The target was the bacterial Holliday junction ATP-dependent DNA helicase RuvB, or a portion of it: MGLLTSPLRDRFGIKEQLAMYDNESLQEIIVRSAHILGISISEQGAVEIGSRARGTPRVANRLLRRIRDYAEVRKNGEIDLEAAKEGLDMLGVDELGLDEVDRRMLTTMIVKFGGRPVGLDTIAAATGEDATTIEDVYEPYLLRLGFIARTPRGRIVMPAGYSHMGYQSDTQQLRLEVEE

The starting design was a 70-residue minibinder: QEEEEEEEEEREEELEEAAKLYIENDEKLVELFKENPDGEDATEEYDDKLDKYSARWLFYKKAAKKLAAQ

Modelled complex:
């Protein structure tokens, strides 16, 4: 019994563990979930939702159900590309799946703290969010995207995070903070 | 010829196992969605199961598809 399961995992090089999923995989998951729930969704709608789901099936499924609610109230109950975009905008979710808290974290670190390393408790105080929530919910995705990094002196925003938020990075300062 | 026959039989057994597991995880996903179709009051345990069965569903779907194409 276990032998057949083990060879399958080895041969395909695919892990069952939860990991950040690519957009194609999230699209497939959304389409299946919509079918189970009786939700009418277009291919383009599923792609759009999947692209903003933070690489995570639970987020993708939550977004799907919230956008269903939007479509039933404001549209004709169908999730086409327009309904998906409108619903995601209403939820405050940007093109990479960052919400208002994610953006407030990055802006605070860049603007208020000048790109210098910032400790978790300071970020929590400055954003008004619970430190545990930041560490468990928000930070892992920002780390995975390469938008922030941990250093011995705290978290810093990386050049990709600056670019996403529309700011210019100070490469000399960032190099000093990473090298220490 | 005998080696080819054994290899084909082994592939068919793997295909059957992948398809069985694909269906099993699909059924578990159906149960989870029936349990909480609106997504209200989802616990961490519920969300962990949702993520786990989604991962397994996708994994075995791809495995069965690849084995059937060979």
């Amino acid at each position: 019994m276990g032998l057949l399961t083990s060879p399958l995992r080895d041969r395909f090089g695919i892990k069952e563990q939860l990991a950040m999923y690519d957009n194609e995989s999230l699209q497939e998951i959304i389409v299946r979930s919509a079918h189970i729930l009786g939700i009418s969704i277009s291919e383009q709608g599923a792609v759009e939702i999947g692209s903003r789901a933070r690489g995570t099936p639970r987020v993708a499924n939550r977004l799907l159900r919230r956008i269903r609610d939007y479509a039933e109230v404001r549209k004709n109950g169908e999730i086409d590309l327009e309904a998906a975009k409108e619903g995601l905008d209403m939820l405050g979710v940007d093109e990479l799946g960052l919400d208002e808290v994610d953006r407030r974290m990055l802006t605070t670190m860049i603007v208020k703290f000048g790109g210098r390393p910032v400790g978790l408790d300071t970020i929590a105080a400055a954003t008004g969010e619970d430190a545990t929530t930041i560490e468990d919910v928000y930070e892992p995705y920002l780390l995975r995207l390469g938008f922030i990094a941990r250093t011995p002196r705290g978290r810093i925003v990386m050049p990709a995070g600056y670019s996403h938020m529309g700011y210019q990075s100070d490469t000399q300062q960032l190099r000093l903070e990473v090298e220490e | 010829q005998e080696e080819e026959e054994e290899e084909e039989e082994e592939r068919e057994e793997e295909l059957e196992e992948a398809a069985k597991l694909y269906i099993e995880n699909d059924e578990k996903l159906v149960e989870l969605f029936k349990e909480n179709p609106d997504g209200e009051d989802a616990t961490e345990e519920y969300d962990d199961k949702l993520d786990k069965y989604s991962a397994r569903w996708l994994f075995y779907k791809k495995a069965a598809k690849k084995l059937a194409a060979q």

The site combined hydrophobic patches with many arginines, and the binder covered it with two helices joined by a loop. From the first helix, Val30 and Phe33 rested on target Ile36. From the second, Trp57 lay against target Ile29, while Phe59 and Tyr60 covered the patch around target Leu8 and Phe12. Acidic binder residues paired with target Arg11, Arg32, Arg58 and Arg68. All structures and binding effects described here were computed, not measured.

Each mutant was made from, and compared with, the working design, meaning the best design up to that point.

## Mutant 1: Leu21 and Gly39

The verdict on Leu21Gln/Gly39Tyr was far poorer predicted binding. Binder Leu21 had made no lasting contact, and Gly39, in the loop, had only grazed target Arg65. The mutant could not be placed reliably on the target. A bulky ring may have disturbed a turn suited to glycine, but that effect could not be separated from the loss of leucine.

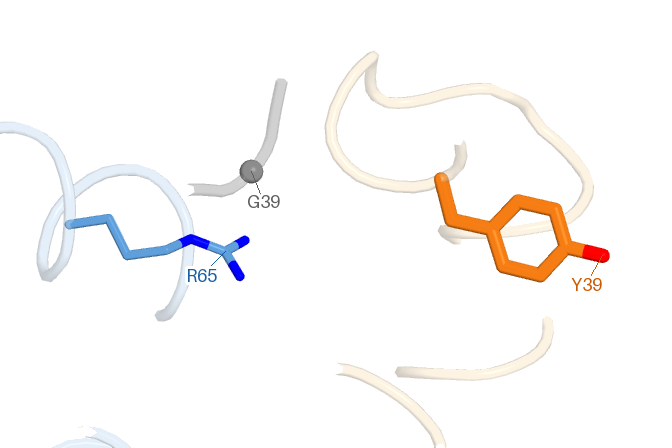
Gly39Tyr near target Arg65, with the mutant laid onto the earlier pose, the old residue gray, the new one orange and the target blue. In every panel, a dashed line is a polar contact in that particular model; the discussion ignores those that don't recur across predictions.

## Mutant 2: Asp26 and Asp48

In modelled binding, Asp26His/Asp48Asn was impaired. The binder's aspartates had formed salt bridges with target Arg32 and Arg58, respectively. His26 instead leaned on target Arg32 and Ile36, and Asn48 held target Arg58 by a hydrogen bond. Removing negative charge beside arginines probably cost more than a new bridge from binder Glu44 to target Arg58 returned.

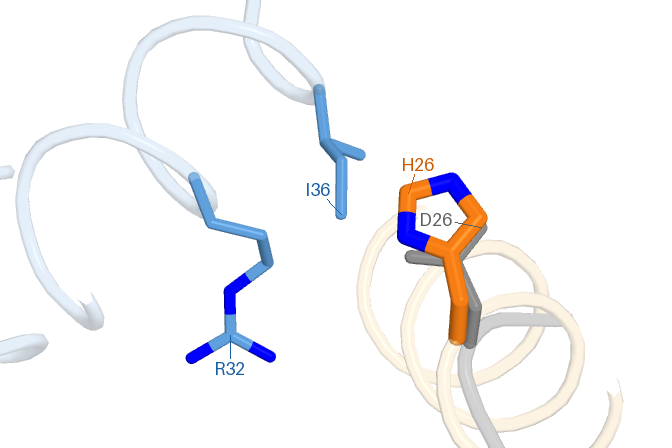
Asp26His with target Arg32 and Ile36.

## Mutant 3: Glu14 and Phe59

When Glu14Asp/Phe59Tyr was applied, predicted binding stayed about level. The shorter Asp14 no longer reached target Arg11, and binder Arg56 lost its pairing with target Glu16. Tyr59 left target Arg9 but kept an aromatic ring against target Phe12 and Ile14, which may have mattered more. The starting sequence remained the working design.

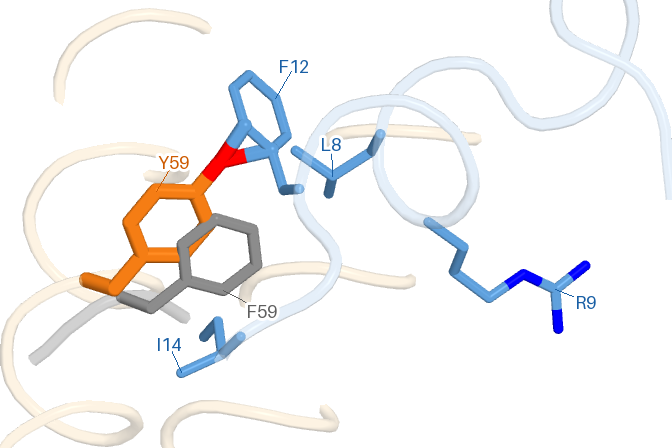
Phe59Tyr with target Leu8, Arg9, Phe12 and Ile14.

## Mutant 4: Ala55 and Tyr60

Ala55Lys/Tyr60Phe was predicted to be a better binder than the working design. Binder Ala55 had touched only target Tyr21. The long lysine also lay along target Phe12 and Pro57 and donated a hydrogen bond to the backbone of target Gln17. Phe60, lacking the hydroxyl, stayed on target Leu8 and reached target Arg9.

Elsewhere, binder Leu21 met target Arg9 and binder Asp47 paired with target Arg65, while the loop's contacts rearranged. Fuller packing at position 55 was a plausible cause of the gain, though neither edit was tested alone. Both were carried forward.

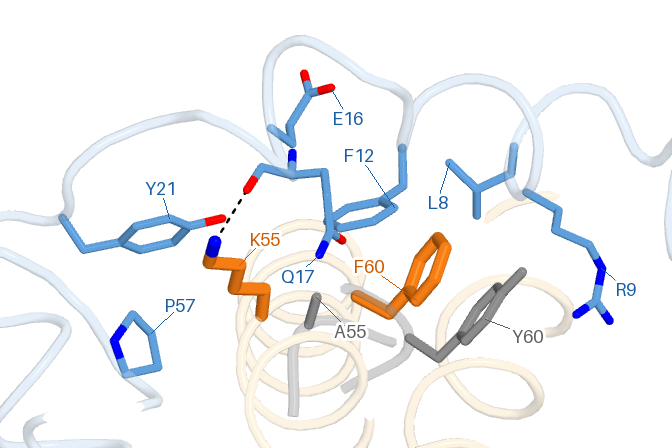
Ala55Lys/Tyr60Phe with target Leu8, Arg9, Phe12, Gln17, Tyr21 and Pro57.

## Mutant 5: Asn36 and Asp47

The next edits were Asn36Tyr/Asp47Ser, and the computed outcome was a steep decline in binding. Ser47 still touched target Arg58 but had no charge to offer target Arg65, which Tyr36 merely brushed. The binder shifted, and its loop lost backbone hydrogen bonds to target Arg68. New links to target Arg65 and Arg66 apparently did not compensate.

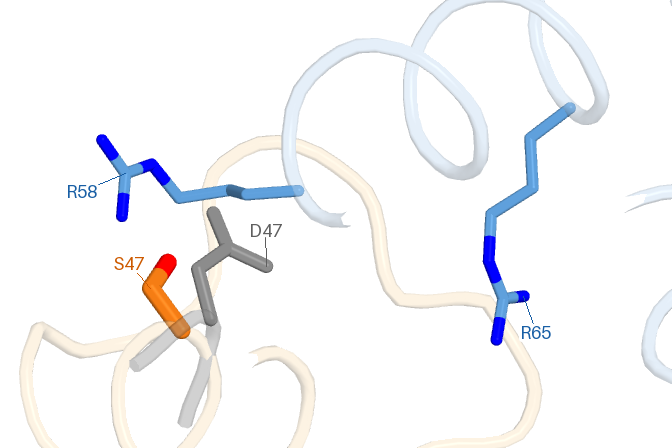
Asp47Ser with target Arg58 and Arg65.

## Mutant 6: Leu21 and Glu24

For Leu21Glu/Glu24Phe, the prediction was much poorer binding. Binder Leu21 had rested against target Arg9 while Glu24 paired with its charge. With the hydrophobic and acidic positions exchanged, neither held that arginine. The pose moved, leaving Phe24 in glancing contact with target Arg32. The placement of these groups seemed to matter more than their presence on the helix.

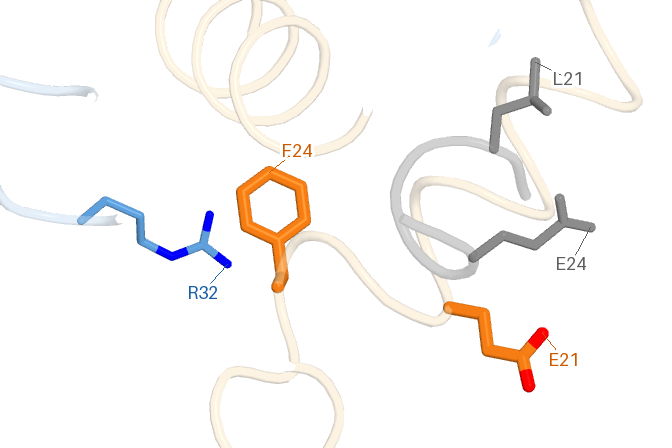
Leu21Glu/Glu24Phe near target Arg32, with the old binder laid onto the new pose.

## Mutant 7: Glu14 and Ala18

In modelled binding, Glu14Val/Ala18Val was essentially unchanged. Val14 gave up the salt bridge to target Arg11 and only skimmed target Leu8, and Val18 found no regular partner. Although the pose shifted, the result agreed with mutant 3 in suggesting that this bridge was dispensable. The edits were not kept.

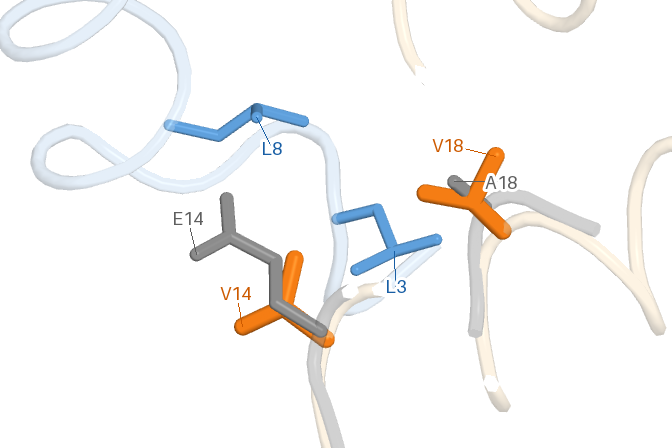
Glu14Val/Ala18Val near target Leu3 and Leu8, with the old binder laid onto the new pose.

## Mutant 8: Asp38 and Gly39

When Asp38Gln/Gly39Asn was applied, predicted binding fell sharply. The backbone hydrogen bond between binder Asp38 and target Arg68 disappeared. Asn39 made one with target Arg65, but the binder moved and its first helix lost contacts with target Ser6, Arg9 and Ser33. As in mutant 1, replacing Gly39 accompanied a large loss, hinting that loop shape helped position the helices.

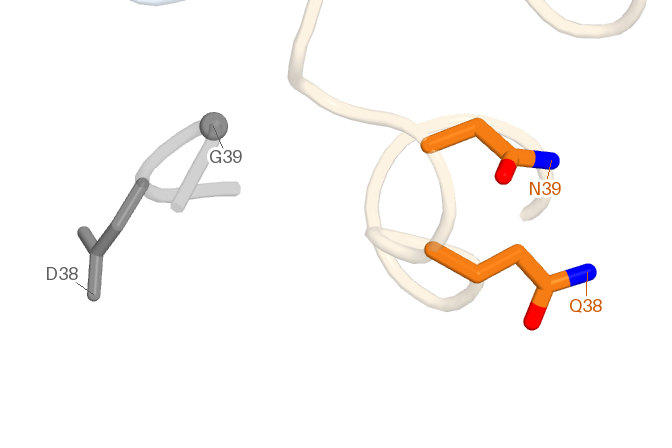
Asp38Gln/Gly39Asn, with the old binder laid onto the new pose and no target residue near enough to draw.

## Mutant 9: Asp51 and Arg56

Asp51Glu/Arg56Met was predicted to bind about as well as the working design. Glu51 stayed against target Arg58 but lost aspartate's hydrogen bond to its backbone, and binder Asp47 parted from target Arg65. Met56 kept contact with target Phe12 while removing a positive charge close to target Arg9. A loss and a gain may have cancelled, and neither edit was adopted here.

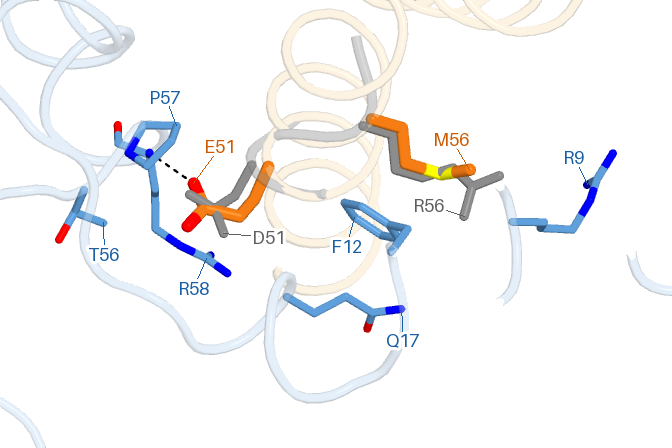
Asp51Glu/Arg56Met with target Arg9, Phe12, Gln17, Thr56, Pro57 and Arg58.

## Mutant 10: Asp51 and Lys62

The binder next received Asp51Ile/Lys62Arg, and the computed outcome was a large decline. Binder Asp51 had hydrogen-bonded to the backbone of target Arg58, and Lys62 to target Ser25. Isoleucine offered neither charge nor a polar tip, a likely handicap beside arginine. No dependable pose emerged, however, so new contacts could not confirm this.

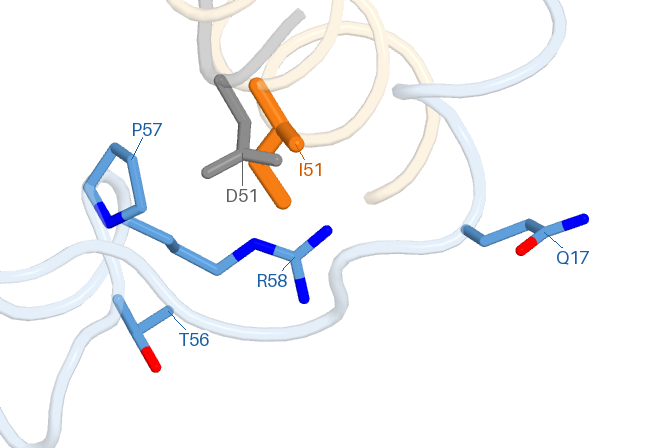
Asp51Ile with target Gln17, Thr56, Pro57 and Arg58.

## Mutant 11: Ala18 and Phe59

The verdict on Ala18Val/Phe59Tyr was little change in predicted binding. Val18 again had no stable partner. Tyr59 lost touch with target Arg11 but remained on target Phe12 and Glu16, further evidence that this position tolerated a hydroxyl on its ring. The working design stayed as it was.

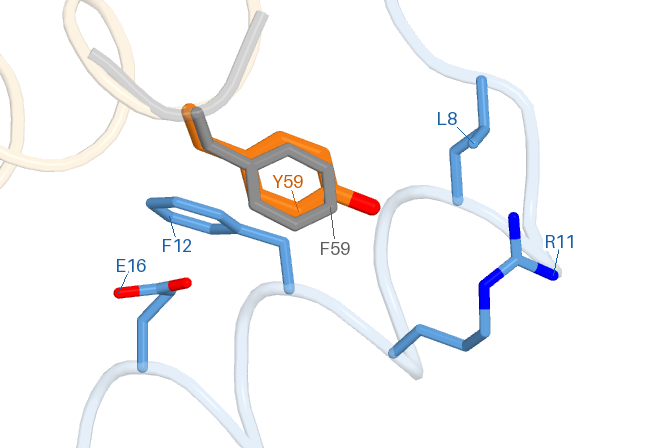
Phe59Tyr with target Leu8, Arg11, Phe12 and Glu16.

## Mutant 12: Glu24 and Phe59

In modelled binding, Glu24Asp/Phe59Met was weakened. Asp24, a methylene shorter than glutamate, lost the salt bridge to target Arg9. Met59 left target Arg11, Phe12 and Glu16 for target Lys15. Either the shortened acid or the missing ring could have accounted for the loss.

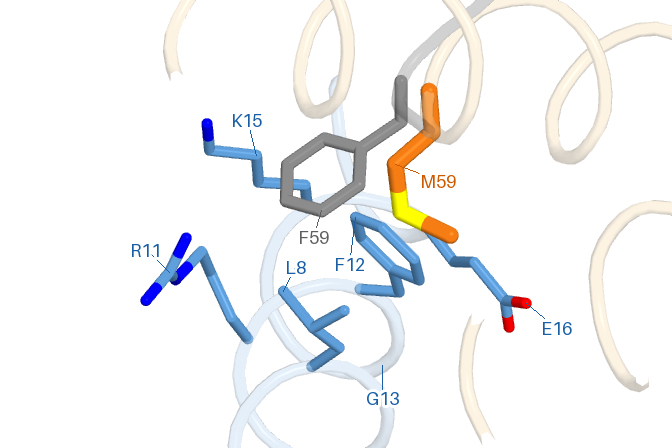
Phe59Met with target Leu8, Arg11, Phe12, Lys15 and Glu16.

## Mutant 13: Glu17 and Phe59

When Glu17Thr/Phe59Leu was applied, predicted binding went down. Thr17 lost glutamate's hydrogen bond to target Ser6 and settled against target Leu8 and Phe12. Leu59 moved to target Ile14, and binder Lys55 and Arg56 also came away from target Phe12. Together with the methionine and tyrosine mutants, this suggested that position 59 needed a flat aromatic face, although each carried a second edit.

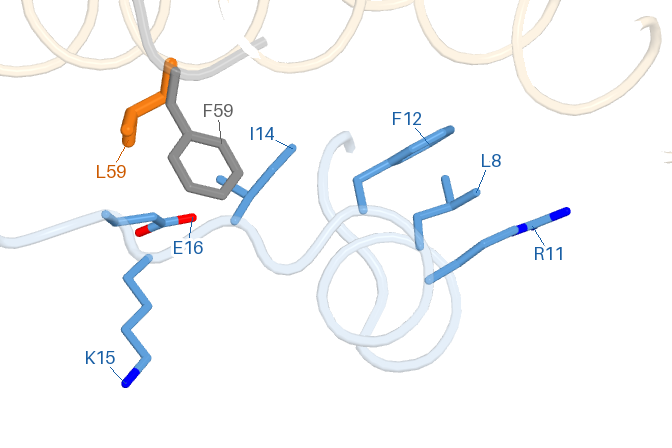
Phe59Leu with target Leu8, Arg11, Phe12, Ile14 and Glu16.

## Mutant 14: Asp47 and Arg56

Asp47Glu/Arg56Met was predicted to bind better than the working design. Glu47 kept the salt bridge to target Arg65 and no longer pressed on target Arg58, so its extra reach may have allowed a more comfortable pairing. Met56 again covered target Phe12 without placing like charge near target Arg9. Because Arg56Met had a different companion in mutant 9, the gain could not be assigned to either edit. Both were carried forward.

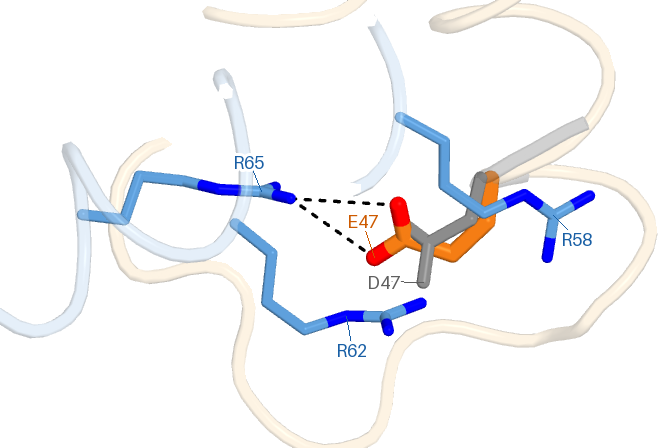
Asp47Glu with target Arg58, Arg62 and Arg65.

## Mutant 15: Glu16 and Lys65

The binder then received Glu16Ala/Lys65Glu, and the computed outcome was no appreciable change. Neither position engaged the target consistently, before or after. Binder Lys62 gained a salt bridge with target Glu28, while binder Lys55 lost its hold on target Gln17. The edits were left out.

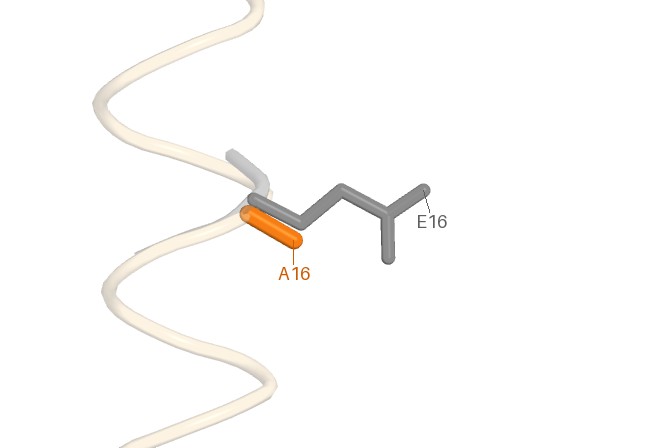
Glu16Ala, with no target residue near enough to draw.

## The resulting design

The best design was mutant 14, which carried Asp47Glu/Ala55Lys/Arg56Met/Tyr60Phe. It was predicted to bind far better than the starting design, through a confidently modelled interface.

Its sequence was: QEEEEEEEEEREEELEEAAKLYIENDEKLVELFKENPDGEDATEEYEDKLDKYSKMWLFFKKAAKKLAAQ

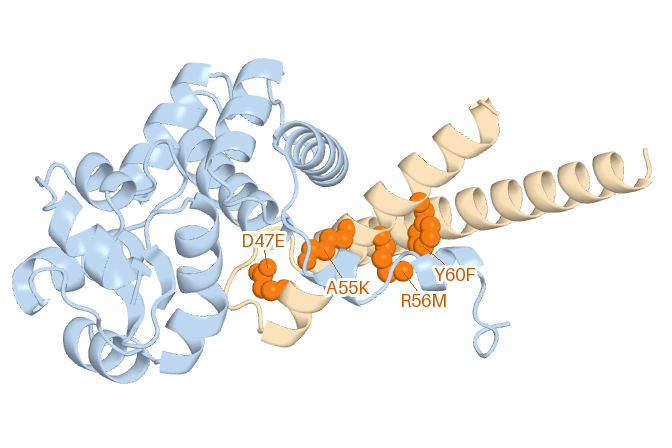
The whole final complex, with the target pale blue, the binder pale orange and the side chains changed from the start as orange spheres.

## What the target favored

Around target Leu8, Phe12 and Tyr21, the predictions favored an aromatic ring at binder position 59, with Lys55, an uncharged Met56 and Phe60 beside it. Binder Val30, Phe33, Trp57 and Leu58 covered the patch around target Ile29 and Ile36, but were never varied.

Opposite the arginines, the predictions favored acids of suitable reach: binder Glu24, supported by Leu21, at target Arg9; binder Asp26 at target Arg32; binder Glu47 at target Arg65; and binder Asp48 and Asp51 at target Arg58. Binder positions 14, 16, 18 and 65 tolerated the replacements tried.

Since edits always came in pairs, these preferences remained inferences. On that footing, the predictions argued against removing the binder's acids at 24, 26, 47, 48 and 51, shortening Glu24, making Leu21 polar, replacing the loop's Gly39, or giving up the ring at 59.